# Designing a minibinder against vaccinia virus glutaredoxin-1

The target is glutaredoxin-1 from vaccinia virus.

Target sequence: MAEEFVQQRLANNKVTIFVKYTCPFCRNALDILNKFSFKRGAYEIVDIKEFKPENELRDYFEQITGGRTVPRIFFGKTSIGGYSDLLEIDNMDALGDILSSIGVLRTC

Starting binder sequence: SPRIAQLLYQIEILITLVRAALANNPGDPNEADLNALKAALQEGGKSTDEGELERVVKGGLKRLRALLRKVAKSRAEYERAAAQ

Co-folded model of the target and the binder:
């Protein structure tokens, strides 16, 4: 069930972020990502309260990504990790370039 | 050092993402450069000299960012052609 819940939402050419809205790190990750203009259907924010029991979902995150915390962030079907990982990519000035390279951003 | 190890980890994630993006445009001329960069980072990352390792990481990041821009350009051209 956790596998199905996660895998149904992952797709090439899509960014999927699993969040809990009460988590400050989740809000900070959204602030970073919301700077970009995504193509229709290429950006999904998933509130993990939609899945019960929550610990089963977190166990699955740990199994496939090595981390059980939220935010849990996927570029395409590849996990980039959590907030600290997203922040590092952004600090490298690589975030816009990688998002463009995987085809999720609107072209003018 | 822990900082350098974190940077190498992040660079490898970015390489994985670029490789996935290239799967949608087979034969992209940037694929050979990506493979060369990955090989260079794997070899240079074995260094026990902190100064050499730092140079490997900084040089690798510079090459990766340039490659990401080229891949993004190639993808935009591919998408424009496919929209005809």
């Amino acid at each position: 069930m956790a596998e199905e819940f996660v895998q149904q939402r992952l797709a090439n050419n899509k960014v999927t972020i699993f969040v809990k809205y009460t988590c400050p790190f989740c809000r900070n990750a959204l602030d970073i990502l919301n700077k970009f203009s995504f193509k229709r259907g290429a950006y999904e924010i998933v509130d993990i309260k939609e899945f019960k029991p929550e610990n089963e979902l977190r166990d699955y995150f740990e199994q496939i990504t090595g981390g059980r915390t939220v935010p849990r962030i996927f570029f395409g079907k590849t996990s980039i990790g959590g907030y600290s990982d997203l922040l590092e990519i952004d600090n490298m000035d690589a975030l816009g370039d990688i998002l463009s390279s995987i085809g999720v951003l609107r072209t003018c | 050092s822990p900082r350098i190890a974190q940077l190498l980890y992040q660079i490898e994630i970015l390489i994985t993402l670029v490789r996935a993006a290239l799967a949608n445009n087979p034969g992209d001329p940037n694929e050979a450069d990506l493979n060369a960069l990955k090989a260079a980072l794997q070899e240079g990352g074995k260094s026990t000299d902190e100064g050499e390792l730092e140079r490997v990481v900084k040089g690798g990041l510079k090459r990766l960012r340039a490659l990401l821009r080229k891949v993004a350009k190639s993808r935009a051209e591919y998408e424009r052609a496919a929209a005809q």

All structures and binding effects here are computed rather than measured, and may be mistaken.

## Q10L and R69F

What happens when two polar binder residues turn hydrophobic, with Q10L in helix 1 and R69F in helix 3? The mutant scores about level with the starting design, which remains the baseline.

Leucine still packs against target E88 and rests on D85, but loses glutamine's hydrogen bond to D85 and its contact with M92. Phenylalanine only grazes target D97, where arginine formed a salt bridge. New packing elsewhere, including binder V18 against target I98, may offset these losses.

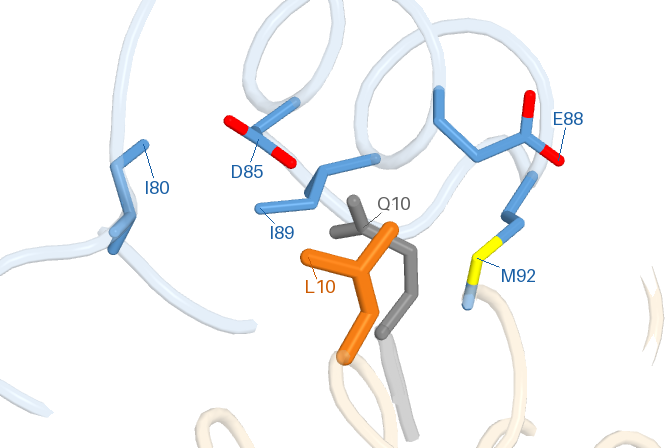
Q10L near target I80, D85, E88, I89 and M92, with the old side chain gray, the new one orange and target residues blue. In every panel, a dashed line is a polar contact in that particular model; the text counts only contacts that most of the models share.

## Y9R

Does a positive charge in helix 1, from Y9R, make a difference? This mutant ranks far higher and becomes the baseline.

Neither tyrosine nor arginine holds a steady contact here, so direct interactions do not explain the gain. Nearby, binder Q10 moves its hydrogen bond from target D85 to E88, and binder I13 gains packing on target E88 and I89. Arginine may simply complement the charge of this acidic patch.

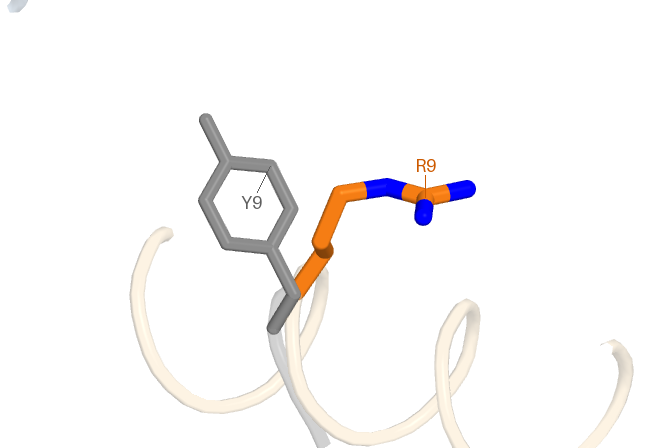
Y9R, with the old binder laid onto the new pose and no target residue near enough to draw.

## A20M and A72Y

Suppose two alanines grow, through A20M in helix 1 and A72Y in helix 3: how does the design fare? It underperforms in silico, and neither mutation is kept.

Methionine adds target F75 to alanine's contact with T78, while tyrosine adds target I102 to the contact with S101. However, the binder shifts, and its N24 lets go of target N12 and N13. The added bulk may win local packing at the expense of the overall fit.

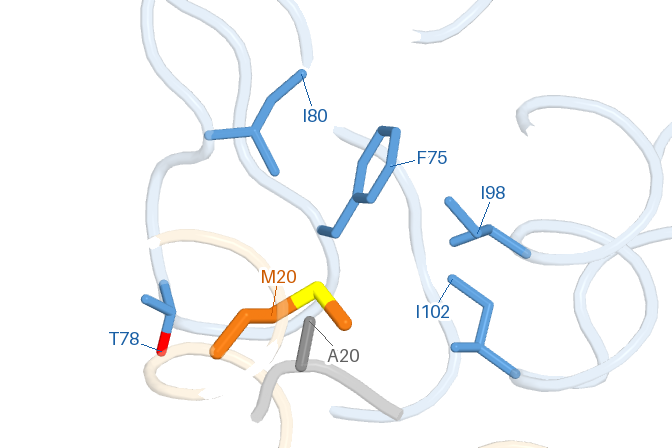
A20M beside target F75, T78, I80, I98 and I102.

## L14I and N25Q

How about two conservative mutations, L14I in helix 1 and N25Q in the following loop? The modelled interaction gets much weaker, so the baseline stands.

Isoleucine, which branches closer to the backbone, touches target I98 where leucine touched M92. The longer glutamine loses asparagine's hydrogen bond to the backbone of target S101, and the binder changes position. Either mutation could be responsible, but similar chemistry clearly does not guarantee a similar fit.

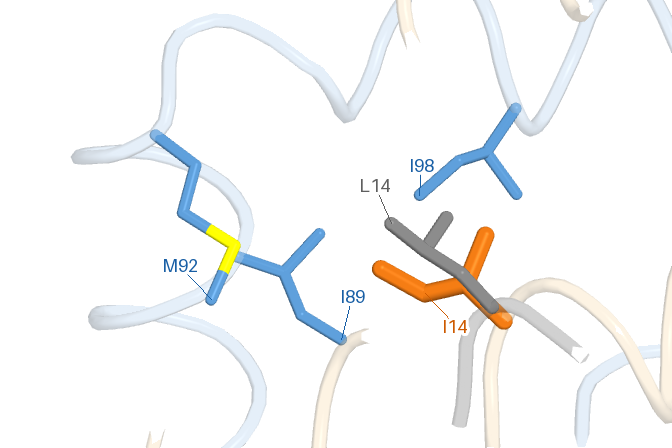
L14I with target I89, M92 and I98, the old binder overlaid on the new pose.

## Q10H and R69N

What do Q10H in helix 1 and R69N in helix 3 do together? By the model, they make the design much less likely to bind, and both are dropped.

Histidine hydrogen-bonds to target D85 instead of E88 and packs more broadly as the pose shifts. Asparagine, short and neutral, loses the salt bridge to target D97. That may contribute, although the earlier mutant containing R69F lost the same bridge without an overall penalty.

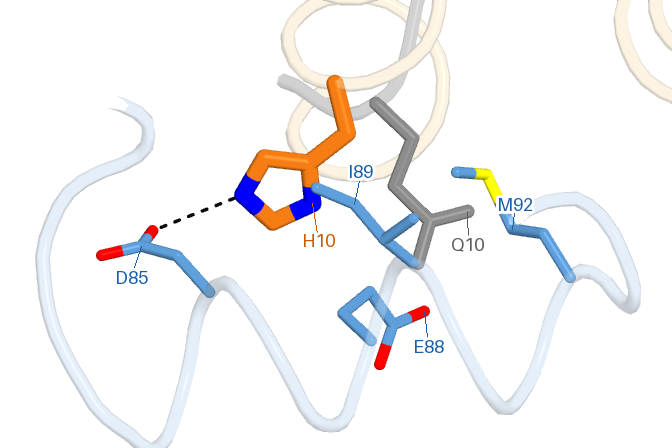
Q10H among target D85, E88, I89 and M92, with the old binder superimposed on the new pose.

## Q10K and R75Y

What if Q10K adds a positive charge to helix 1 while R75Y removes one from helix 3? The pair scores far below the baseline and is not retained.

Lysine replaces the hydrogen bond to target E88 with a salt bridge. Tyrosine removes a like charge near target K39 and keeps touching G103, but leaves S101. Binder N24 and N25 also lose their hydrogen bonds to the target backbone at N13 and S101, which may outweigh the better charge pairing.

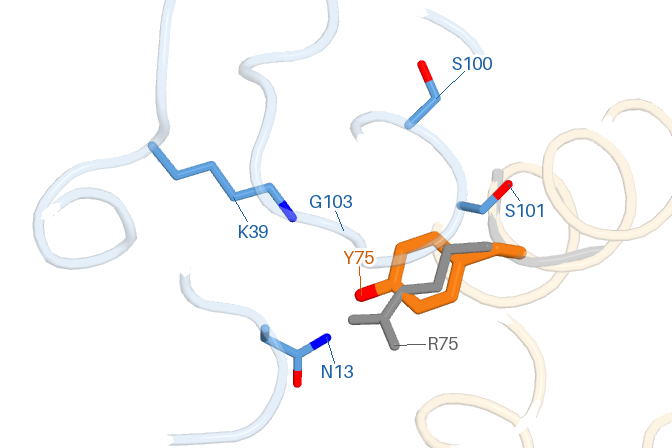
R75Y with target N13, K39, S100, S101 and G103.

## L68F

How does helix 3 respond to an aromatic ring, introduced by L68F? The mutant ranks lower, so leucine stays.

Both side chains lie against target D97 and I98, but with phenylalanine the binder settles differently, and its Q10 loses target E88 and M92. Because this mutation comes alone, the drop belongs to it. The larger, flatter ring probably fits this spot less well.

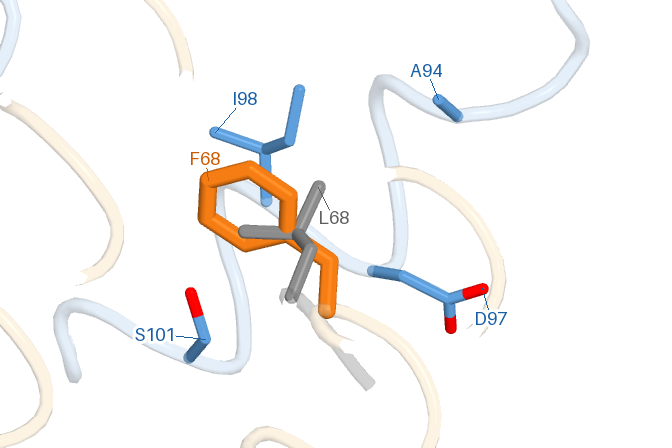
L68F beside target A94, D97, I98 and S101.

## Q10N and A21I

Within helix 1, what follows from shortening one side chain with Q10N and enlarging another with A21I? The design underperforms badly in silico, leaving the baseline unchanged.

Previously, binder Q10 hydrogen-bonded to target E88, and binder A21 just brushed target I98, S101 and I102. The mutant cannot be placed reliably, so its contacts are unknown. Asparagine might fall short, or isoleucine might crowd the surface.

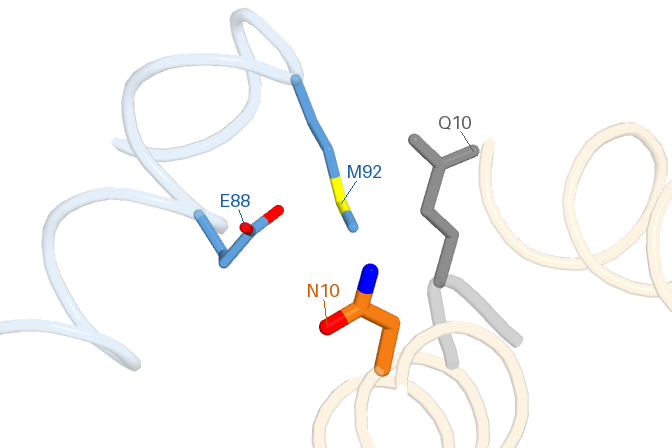
Q10N with target E88 and M92.

## A23T and A72L

Where do A23T in helix 1 and A72L in helix 3 leave the design? It ranks much lower, and both mutations are discarded.

Binder A23 lay at the edge of contact with target N12 and T78, while binder A72 rested on target S101. No trustworthy pose emerges for the mutant. Both mutants that enlarge position 72 have lost ground, which hints at limited room, though each carries a second mutation.

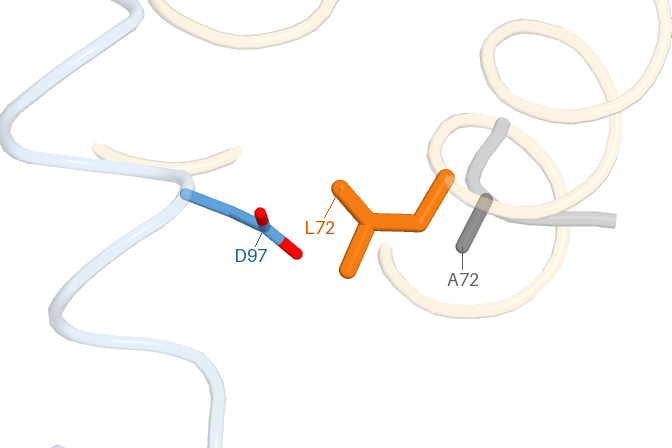
A72L near target D97, with the old binder laid over the new pose.

## A20V and A23E

What comes of changing two alanines a turn apart in helix 1, with A20V and A23E? The modelled interaction gets stronger, and both enter the baseline.

Valine keeps alanine's contact with target T78 and reaches the hydrophobic F75 and I98. Glutamate forms a hydrogen bond to target T78, which alanine 23 hardly reached. Added packing and a partner for threonine are both plausible benefits, and this mutant alone cannot separate them.

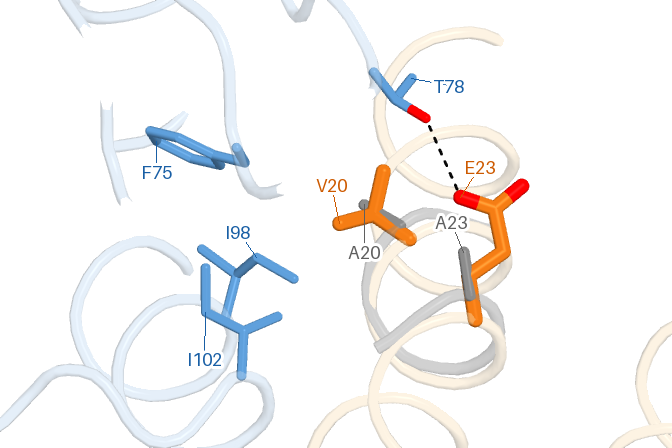
A20V and A23E with target F75, T78, I98 and I102.

## E23A and R75H

What happens if E23A restores alanine in helix 1 while R75H alters helix 3? This combination scores below the baseline and is set aside.

Alanine gives up the hydrogen bond to target T78. Histidine loses arginine's hydrogen bond to target N13 and bonds to the backbone of S101 instead, while binder N24 rearranges its contacts. The cost could arise at either position.

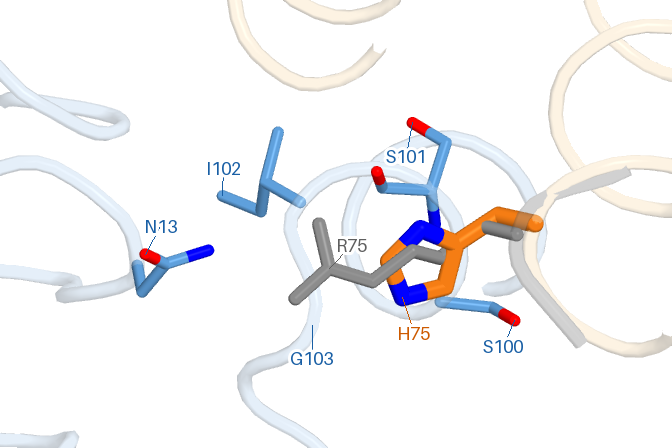
R75H among target N13, S100, S101, I102 and G103.

## N25L and R75L

How does leucine serve in the loop and helix 3, through N25L and R75L? The model finds this mutant far less likely to bind, so neither mutation goes forward.

In the baseline, binder N25 hydrogen-bonds to the backbone of target S101, and binder R75 to target N13. A leucine side chain can do neither. That is a plausible cause, but the new pose is too uncertain to confirm it.

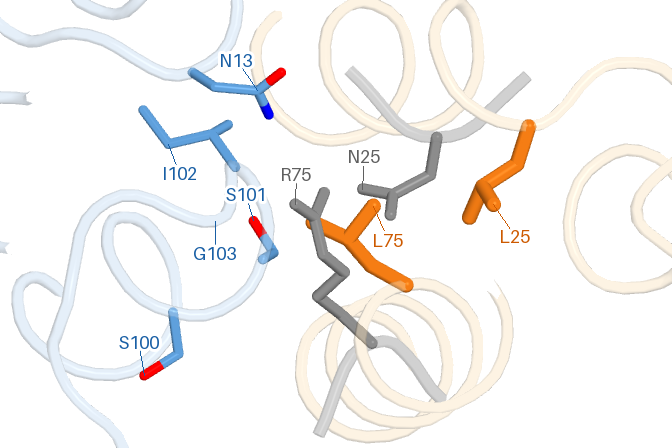
R75L and N25L with target N13, S100, S101, I102 and G103.

## V20A

What does V20A, a lone reversal in helix 1, change? The ranking is essentially the same, and the baseline keeps valine.

Alanine still touches target T78 but no longer reaches F75 or I98, so that packing appears dispensable. Since this mutant retains binder E23, the result points to A23E as the likelier source of the pair's earlier gain.

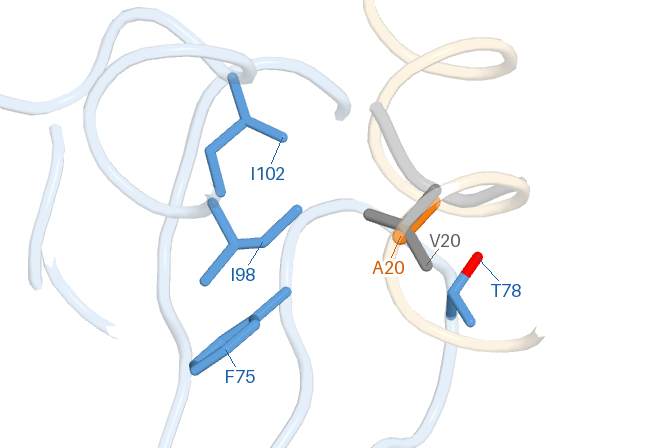
V20A beside target F75, T78, I98 and I102.

## Q10K and R19E

What if charge is redistributed along helix 1 by Q10K and R19E? The mutant outperforms the baseline in silico and replaces it.

Lysine forms a salt bridge with target E88, where glutamine made a hydrogen bond, and maintains packing on M92. Binder R19 only skimmed target T78, and glutamate there has no lasting contact. The bridge is an appealing explanation, but it also formed in the much lower-ranked mutant with R75Y, and neither Q10K nor R19E is tested alone.

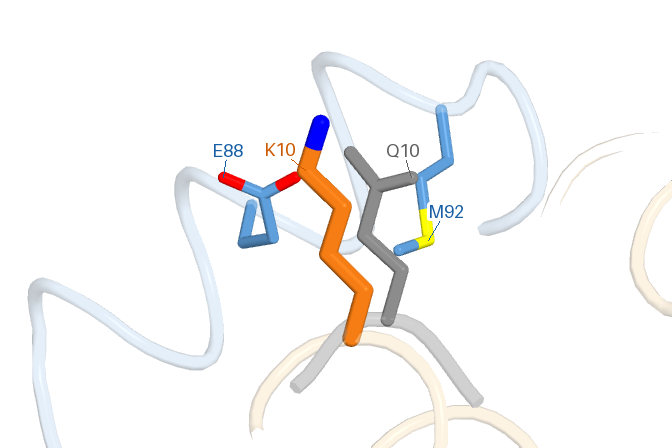
Q10K with target E88 and M92.

## R9Y and E23A

What is the effect of returning two helix 1 positions to their starting residues, with R9Y and E23A? The mutant scores on a par with the baseline, which stays in place.

By now, binder R9 has a hydrogen bond to target S84 and a salt bridge to D85. Tyrosine instead hydrogen-bonds to target D85 and leans on E88. Alanine loses the bond to target T78, and binder K10 loses its bridge to target E88. The contacts do not readily explain why this costs nothing, and it suggests that a mutation's value depends on the surrounding sequence.

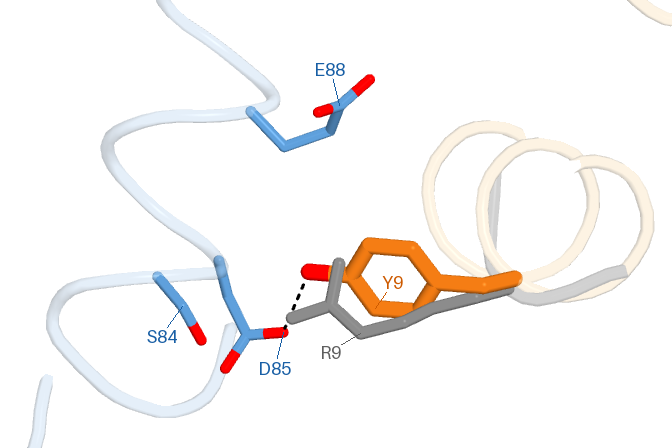
R9Y near target S84, D85 and E88.

## The design with Y9R, Q10K, R19E, A20V and A23E

The best design carries these five mutations. It ranks far higher than the start, and its interface is predicted with confidence.

Final binder sequence: SPRIAQLLRKIEILITLVEVALENNPGDPNEADLNALKAALQEGGKSTDEGELERVVKGGLKRLRALLRKVAKSRAEYERAAAQ

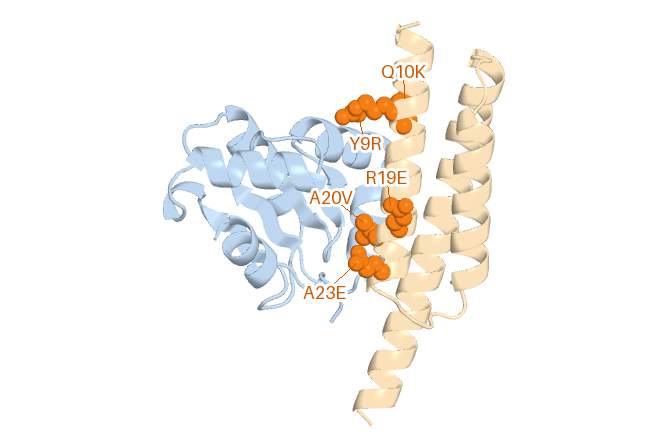
The whole final complex, with the target pale blue, the binder pale orange and side chains that differ from the start as orange spheres.

What, then, does this target want from a binder? The predictions favor an aliphatic center, with binder I13, L17, L61 and L68 covering target I89, M92 and I98. Around it they favor complementary charges: binder R9 and K10 face target D85 and E88, binder R65 and R69 face target D97, and binder E79 meets target K39. Not every bridge seems essential, and position 9 can accept tyrosine in the final setting.

Near the end of helix 1, the favored design uses polar side chains. Binder N24 and N25 hydrogen-bond to the target backbone at N13 and S101. Binder E23 bonds to target T78, though its benefit appears to depend on context, and either valine or alanine serves at position 20.

The predictions argue against phenylalanine at binder position 68. More tentatively, because the mutations came in pairs, they favor keeping binder L14, N25 and R75 and avoiding bulky side chains at positions 21 and 72, since extra contacts may not repay a disturbed fit.